The target, a halobacterial output domain-containing protein from Natrialbaceae: MNTEHLEYEWSETPPSIAIIEAIASLENCPSTELGPTHGIVLSDTIDPEALDRLVTTGESVSVAFSVGEYDVKLTEKMLLVRDT

The starting binder, a 122-residue nanobody: EVQLVESGGGLVQPGGSLTLSCAASGFTFSIKFMAWYRQAPGKKRELVAGITTYGVIVYADSVKGRFTISRDNAKNSVYLQMNSLRAEDTAVYYCAAARKDLPVSSDDVDYWGQGTLVTVSS

Predicted structure:
């Protein structure tokens, strides 16, 4: 199983944090090691603060992108992370 | 400066399809995000879909599954394929470009096109 489907309240958990924690879970490592050990750095792909503001401002949008070997999709209340 | 040229608007029946095109010209090397916004009479201009030069895609939930944004980075162009059109999709559609990765609001957009009218009507 290479996919995480997680439900969130974005006002409680920033999307950028949720993404990092989901990928760390799939890599079976602490989130602090994603960059140094696995070369997975969210800020290389997307501005985490801009992402968090876009998703949490009450707008009903979906965001999709890839980071490392993972496809990430955010919706109003869900995060999907899939290993490609 | 940057100029945005839109095309593809028109009159279409409900359930129909249209493709909008936007080409950016000028000093485009700093553009990181291109998008389509729309504005119906009496309403605020709203994001429809956006895409960065490196593949981050955003859709408004109201159009997800019906509209598809794509880009041609070599031509600094974006396209909006609009399928299953509904009366509520009637609006002036604006191409937008920003130097910022993901503009949070329309105030962060650096360049706007002139707009192209899409009318969905029987």
């Amino acid at each position: 199983m290479n996919t995480e489907h997680l439900e969130y309240e974005w006002s409680e958990t920033p999307p950028s944090i949720a993404i990092i924690e989901a990928i760390a879970s799939l890599e079976n490592c602490p989130s602090t090691e994603l960059g140094p050990t696995h070369g997975i750095v969210l800020s290389d792909t997307i501005d985490p603060e801009a992402l968090d503001r876009l998703v949490t401002t009450g707008e009903s949008v979906s965001v999709a992108f890839s980071v490392g070997e993972y496809d990430v999709k955010l919706t109003e209340k869900m995060l999907l992370v899939r290993d490609t | 400066e940057v100029q945005l040229v839109e095309s593809g608007g028109g009159l279409v029946q409900p359930g129909g399809s249209l493709t909008l095109s936007c080409a950016a010209s000028g000093f485009t090397f700093s553009i990181k995000f291109m998008a389509w916004y729309r504005q119906a009479p009496g309403k605020k201009r709203e994001l429809v879909a956006g895409i960065t030069t490196y593949g981050v895609i955003v859709y408004a939930d109201s159009v997800k599954g019906r509209f598809t944004i794509s880009r041609d980075n070599a031509k600094n162009s974006v396209y909006l394929q609009m399928n299953s059109l509904r009366a509520e999709d009637t609006a002036v559609y604006y191409c937008a470009a920003a130097r910022k990765d993901l503009p949070v609001s329309s105030d962060d957009v650096d360049y706007w096109g002139q707009g192209t009218l899409v009318t969905v009507s029987s």

The site combined a helical stretch of the target, Ser43 to Thr57, with a strand from Val61 to Phe65. The nanobody's CDR2 paired with that strand through backbone hydrogen bonds, while CDR3 covered hydrophobic residues around target Ile46. All structures and outcomes here were computed, and none was measured. Numbering runs sequentially along each chain, without an antibody scheme. Replacements were always in the binder, and target residues are labelled as such.

The first mutant had arginine in place of Tyr54, threonine in place of Ile57 and arginine in place of Ser105. Tyr54 had rested on target Thr45, Ile57 had paired with target Ala64's backbone, and Ser105 had no steady partner. The predicted hold on the target was firmer, and all three replacements were carried forward. Arg54 hydrogen-bonded to the backbone of target Ser43, Asp44 and Thr45. Carbonyls at a helix end suit a positive hydrogen-bond donor, making arginine the likeliest contributor, though it was not tested alone.

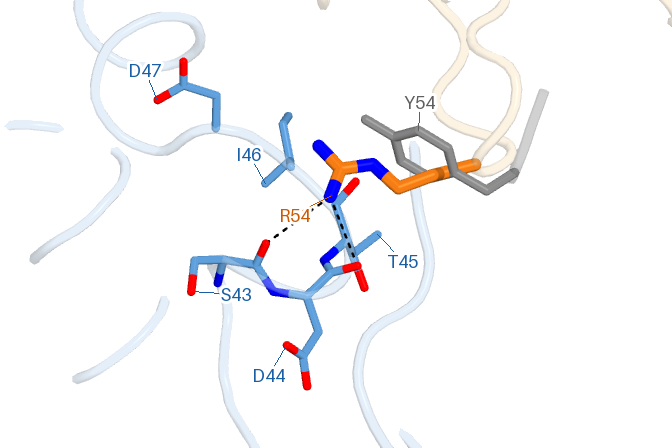
Arginine (orange) in place of Tyr54 (gray), beside target Ser43 to Asp47 (blue). The close-ups each come from a single predicted structure, whose polar contacts are dashed; the text follows the consensus of the predictions, so the two can differ.

Next came isoleucine in place of Thr57, leucine in place of Val58 and tryptophan in place of Leu102. Thr57 had paired with target Ala64, Val58 had touched target Val61 and Val63, and Leu102 target Ile46 and Ala50. This mutant showed much poorer predicted binding. Trp102 reached target Ile46, Leu51, Leu54 and Val63, but Leu58 only grazed the surface. The larger side chains may have competed for room.

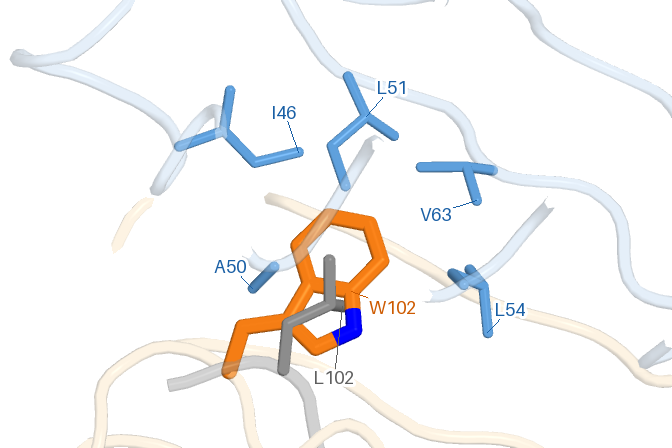
Tryptophan in place of Leu102, with target Ile46, Ala50, Leu51, Leu54 and Val63.

Another mutant put glycine in place of Arg54, proline in place of Arg105 and isoleucine in place of Val109. Only Arg54 had made steady contact. Predicted affinity trailed far behind that of the best design so far. No reliable pose emerged, though glycine could not have supplied arginine's side-chain hydrogen bonds.

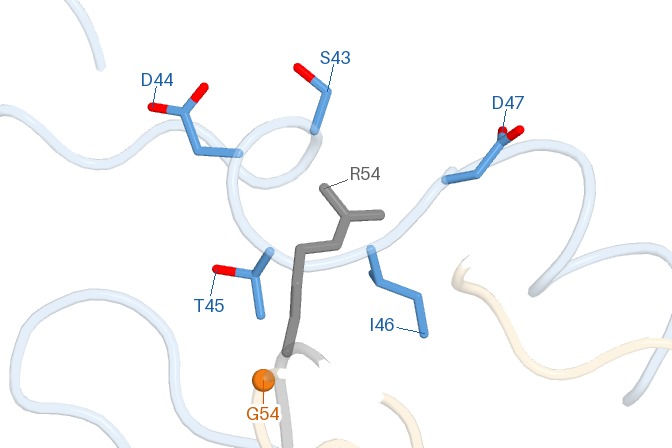
Glycine in place of Arg54, near target Ser43 to Asp47.

Phenylalanine in place of Arg54, leucine in place of Val58 and aspartate in place of Leu102 altered residues lying against target Thr45, Val61 and Ile46, respectively. The modelled interaction lost much of its strength. The binder could not be placed confidently; a charge facing the hydrophobic patch was one plausible cost.

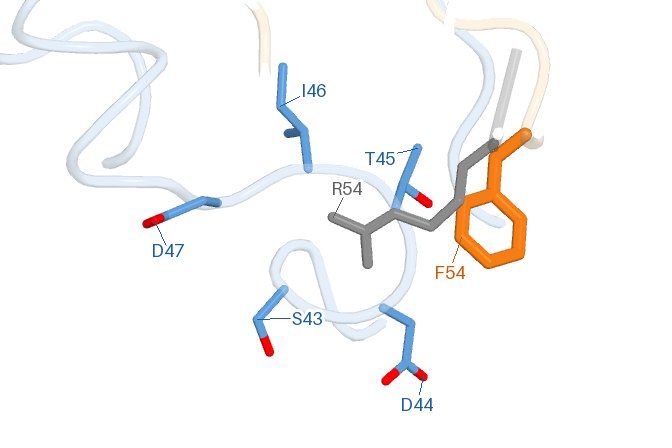
Phenylalanine in place of Arg54, near target Ser43 to Asp47.

Tyrosine in place of Arg54 was then combined with phenylalanine in place of Asp101 and tryptophan in place of Val104. Arg54 had bonded to the helix end, Asp101 had brushed target Asp47 and Ala50, and Val104 had met target Leu54 and Glu59. The predicted hold was far looser. Without a dependable structure, the cause stayed unclear.

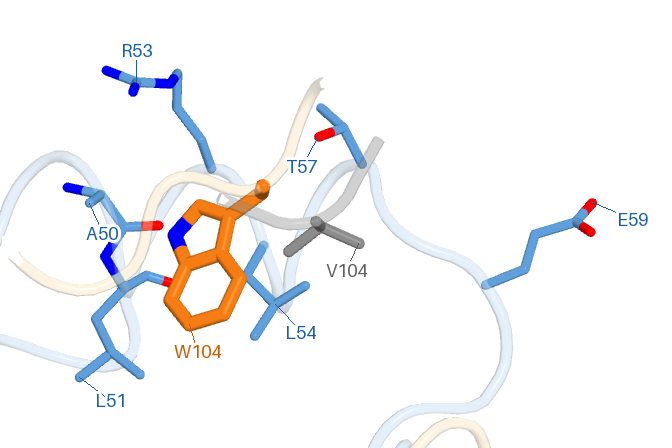
Tryptophan in place of Val104, with target Arg53, Leu54, Thr57 and Glu59.

The next mutant had serine in place of Phe29, tyrosine in place of Arg54 and glutamate in place of Asp101. Phe29 had no steady partner, Arg54 had held the helix end, and Asp101 had made only glancing contact. It showed much poorer computed binding. Glu101 hydrogen-bonded to target Asp47's backbone, but Tyr54 scarcely reached target Thr45. Losing arginine's bonds probably outweighed the new one.

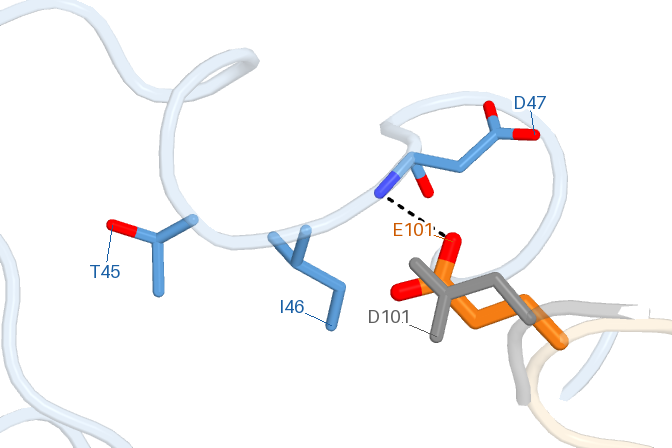
Glutamate in place of Asp101, with target Thr45, Ile46 and Asp47.

Glutamate in place of Asp101 was also tried with arginine in place of Pro103 and alanine in place of Ser106. Of the old residues, only Asp101 had even skimmed the target. Predicted affinity exceeded that of the best design so far, and this mutant became the new parent. Glu101 bonded to target Asp47's backbone and Arg103 lay against target Arg53, both despite like charges. Binder Asp108 gained a salt bridge to that arginine, and binder Arg54 reached target Ile46. These additions plausibly helped, but no single replacement could be credited.

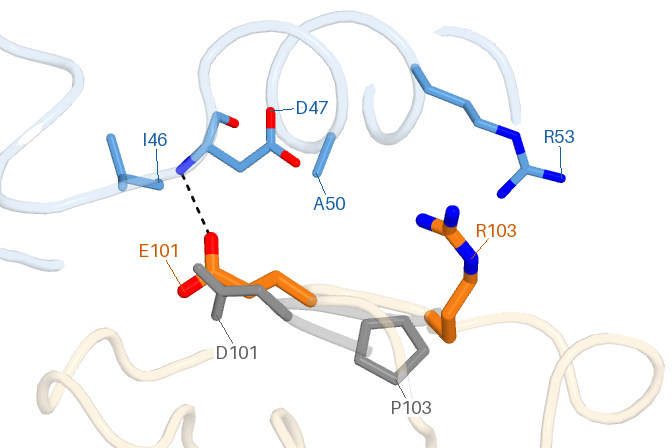
Glutamate in place of Asp101 and arginine in place of Pro103, with target Asp47 and Arg53.

From there came glycine in place of Arg54, glutamate in place of Asp107 and tyrosine in place of Asp108. Arg54 had held the helix end and Asp108 target Arg53, while Asp107 had no steady partner. The modelled interaction weakened greatly. None of the new residues made steady contact, and a fresh salt bridge from binder Arg105 to target Glu59 apparently could not compensate.

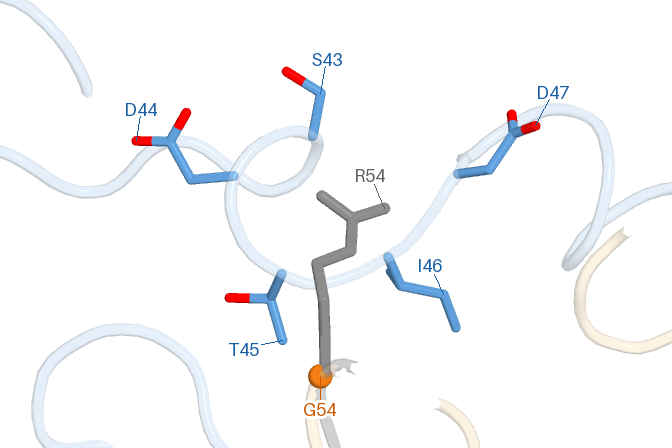
Glycine in place of Arg54, beside target Ser43 to Asp47.

Tyrosine in place of Arg54, proline in place of Arg103 and serine in place of Arg105 restored three starting residues. The arginines had leaned on target Thr45, Arg53 and Thr57, respectively. Against the best design so far, the predicted hold was much looser. The restored residues made faint contact at most, and binder Asp108 lost its salt bridge, suggesting that it depended on the surrounding loop.

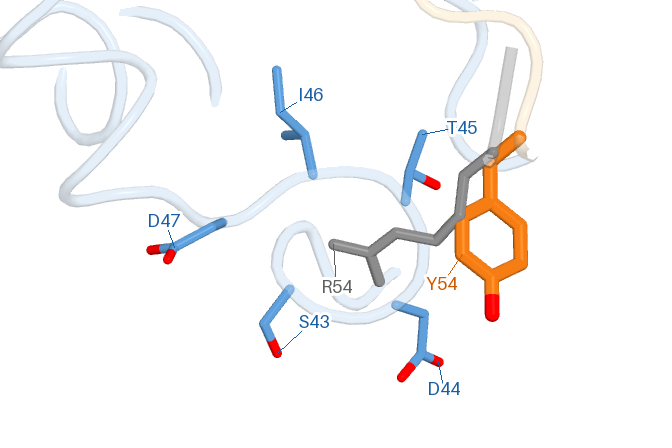
Tyrosine in place of Arg54, beside target Ser43 to Asp47.

A CDR3 mutant carried lysine in place of Glu101, methionine in place of Leu102 and tyrosine in place of Arg105. Glu101 had bonded to target Asp47, Leu102 had covered target Ile46, Ala50, Leu51 and Leu54, and Arg105 had touched target Thr57. It showed far poorer predicted binding. Lysine near an aspartate looked attractive on charge alone, but no trustworthy pose was available to explain the result.

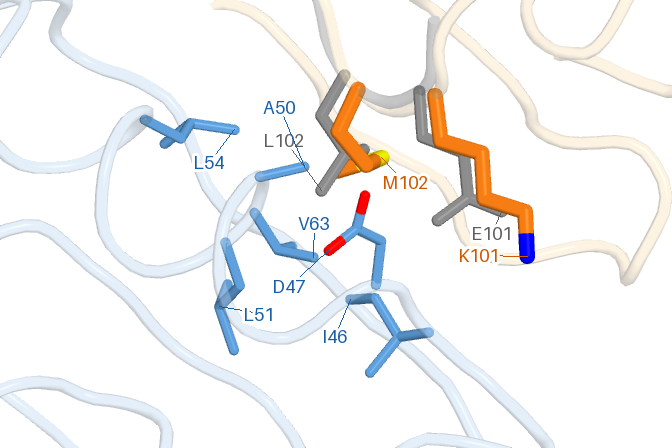
Methionine in place of Leu102 and lysine in place of Glu101, overlaid on the earlier pose near target Ile46, Asp47 and Leu51.

Next were leucine in place of Val56, asparagine in place of Tyr59 and phenylalanine in place of Leu102. Val56 had nestled against target Thr45, Ile46 and Phe65, Tyr59 had paired with target Ser62, and Leu102 had covered the hydrophobic patch. Computed affinity fell far short of the parent's. The pose was uncertain, so crowding at positions 56 and 102 was only a guess.

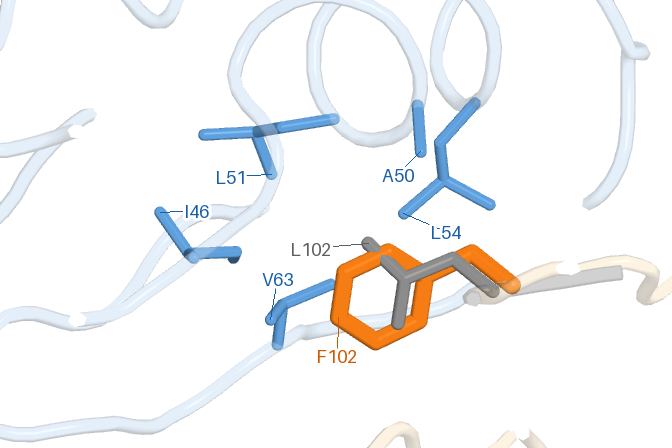
Phenylalanine in place of Leu102, with target Ile46, Ala50, Leu51, Leu54 and Val63.

Alanine in place of Arg54 came with serine in place of Thr57 and lysine in place of Arg105. The old residues had engaged the target's helix end, Ala64 and Thr57, respectively. The predicted interaction lost considerable strength. Ser57 and Lys105 preserved their predecessors' contacts, whereas Ala54 merely grazed target Thr45, pointing to the missing Arg54 as the main cause.

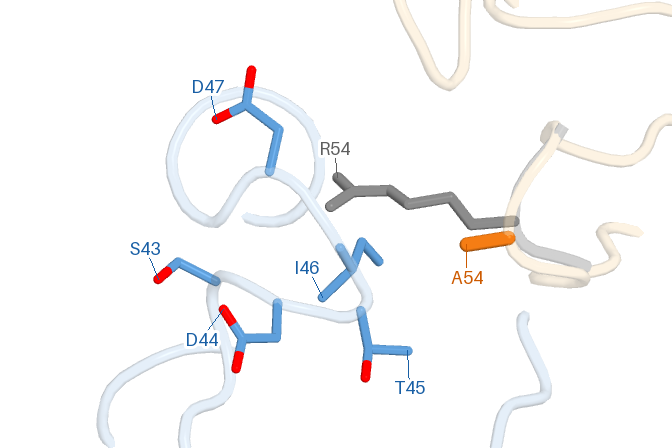
Alanine in place of Arg54, near target Ser43 to Asp47.

Histidine in place of Arg54, valine in place of Glu101 and phenylalanine in place of Leu102 changed the partners of the target's helix end, Asp47 and hydrophobic patch. The modelled hold was far looser. No clear pose emerged, although histidine's shorter reach and valine's nonpolar side chain could both have cost hydrogen bonds.

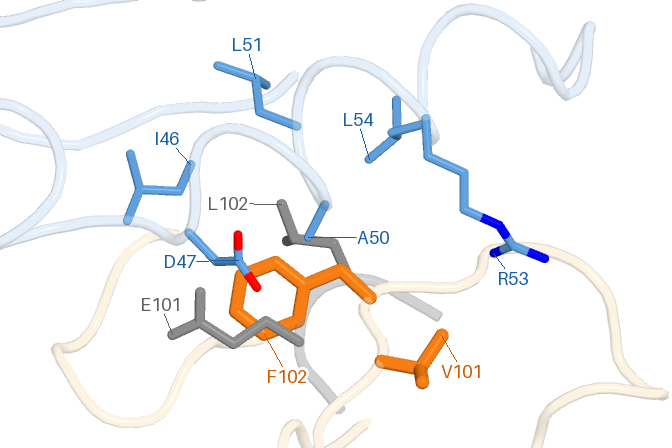
Phenylalanine in place of Leu102 and valine in place of Glu101, overlaid on the earlier pose near target Ile46, Asp47 and Ala50.

Another mutant had serine in place of Arg54, lysine in place of Tyr59 and glutamate in place of Leu102. These positions had met the target's helix end, Ser62 and hydrophobic patch. It showed much poorer predicted binding. Lys59 kept the strand pairing, but Ser54 bonded only to target Thr45. Glu102 formed a salt bridge with target Arg53 while abandoning target Ile46, Leu51 and Leu54, probably a poor trade.

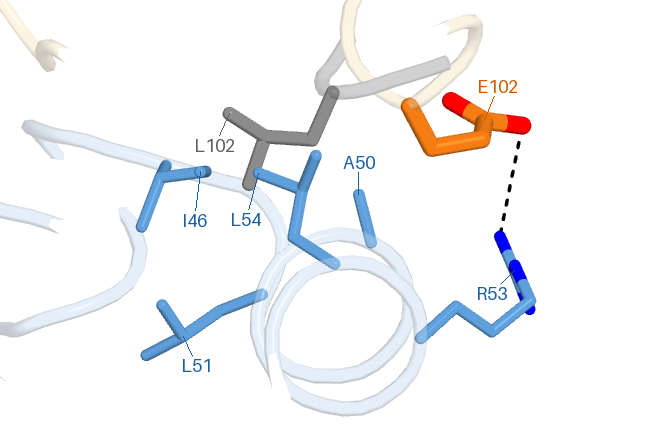
Glutamate in place of Leu102, with target Ile46, Ala50, Leu51, Arg53 and Leu54.

Then came alanine in place of Val56, histidine in place of Tyr59 and asparagine in place of Asp108, whose partners had included target Phe65, Ser62 and Arg53, respectively. Expected affinity trailed the best design so far by a wide margin. The binder's placement was unresolved, but reduced hydrophobic bulk and a neutralized salt-bridge partner were both reasonable suspects.

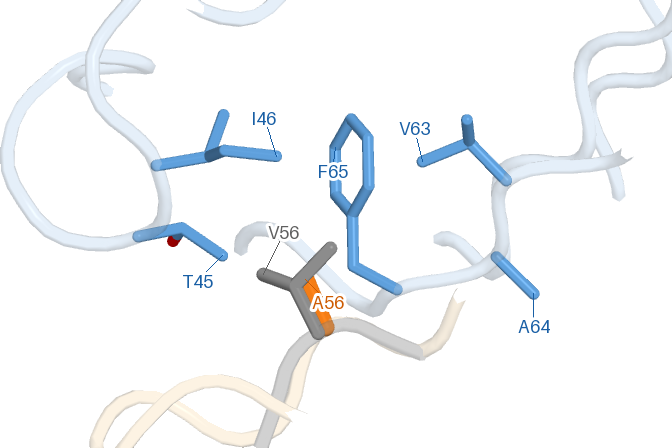
Alanine in place of Val56, with target Thr45, Ile46 and Phe65.

Phenylalanine in place of Tyr59, aspartate in place of Glu101 and phenylalanine in place of Leu102 followed. The originals had contacted the target's Ser62, Asp47 and hydrophobic patch. The computed interaction weakened sharply. Phe59 kept the pairing and Phe102 even added target Val63, but Asp101 missed the backbone bond, and binder Val104 and Arg105 left target Thr57. The shorter acid or the bulkier ring may have shifted CDR3.

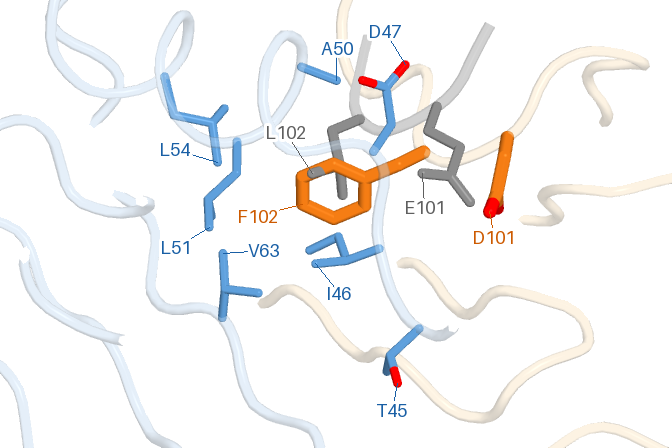
Phenylalanine in place of Leu102 and aspartate in place of Glu101, with target Ile46, Asp47, Leu54 and Val63.

Valine in place of Tyr59, valine in place of Leu102 and tryptophan in place of Asp108 changed residues that had met the target's Ser62, hydrophobic patch and Arg53. The predicted hold was much looser. With no reliable pose, valine's shorter reach at 102 and the missing charge at 108 remained conjectures.

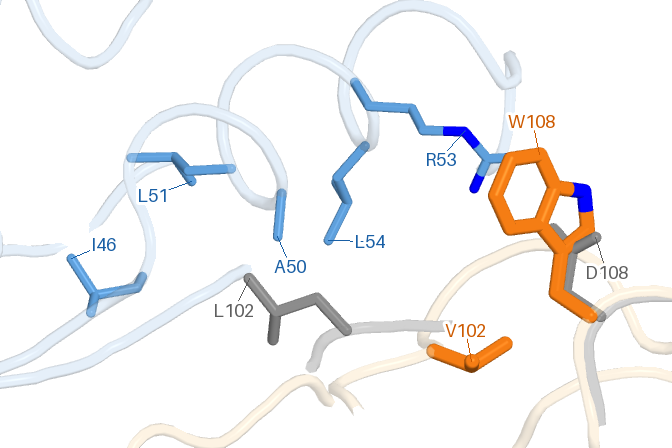
Valine in place of Leu102 and tryptophan in place of Asp108, overlaid on the earlier pose near target Ile46, Arg53 and Leu54.

Glycine in place of Arg54 was also combined with isoleucine in place of both Val58 and Val109. Arg54 had held the helix end, Val58 had touched target Val61, and Val109 had no steady partner. This mutant showed far poorer modelled binding. Ile58 spread across target Leu54, Val61 and Val63, but Gly54 made no steady contact, a loss the extra packing apparently could not repay.

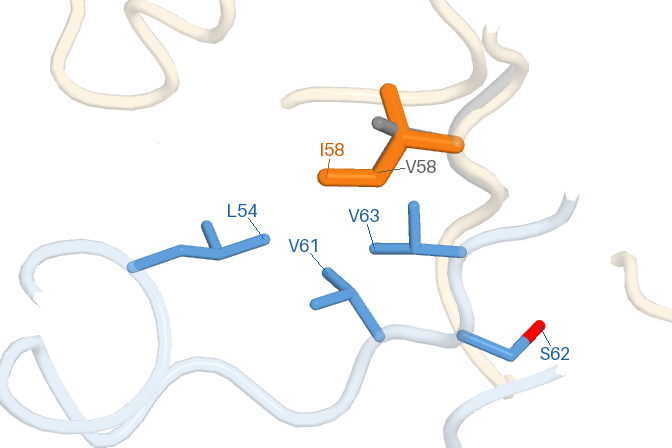
Isoleucine in place of Val58, with target Leu54, Val61, Ser62 and Val63.

The best design overall was the seventh mutant, carrying Arg54, Thr57, Glu101, Arg103, Arg105 and Ala106. It had a confidently modelled interface and was predicted to bind far better than the start.

Its sequence: EVQLVESGGGLVQPGGSLTLSCAASGFTFSIKFMAWYRQAPGKKRELVAGITTRGVTVYADSVKGRFTISRDNAKNSVYLQMNSLRAEDTAVYYCAAARKELRVRADDVDYWGQGTLVTVSS

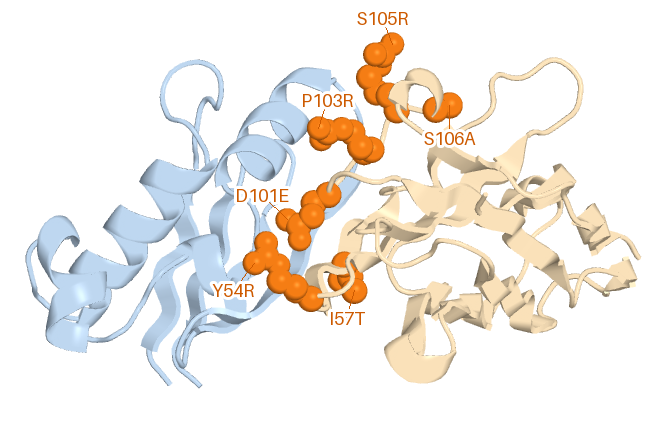
The final complex, with the target pale blue, the binder pale orange and side chains differing from the start as orange spheres.

Taken together, the predictions favored arginine at binder position 54, donating hydrogen bonds to the backbone of target Ser43 to Thr45. Every mutant that removed it fared far worse, as did every one replacing Leu102, though always alongside other changes. The target's hydrophobic surface seemed to prefer modest aliphatic side chains: leucine at binder position 102 and valines at 56, 58 and 104. Binder positions 57, 59 and 61 paired with target Ala64, Ser62 and Ser60 through their backbones, and the pairing at 57 and 59 survived several side-chain changes.

At the rim, the predictions favored binder Glu101 reaching target Asp47's backbone, with binder Arg103 and Asp108 around target Arg53. They argued against small or aromatic residues at binder position 54, against aromatic, acidic or shorter ones at 102, and against removing the charge at 108. Extra contacts elsewhere never made up for those changes in the models.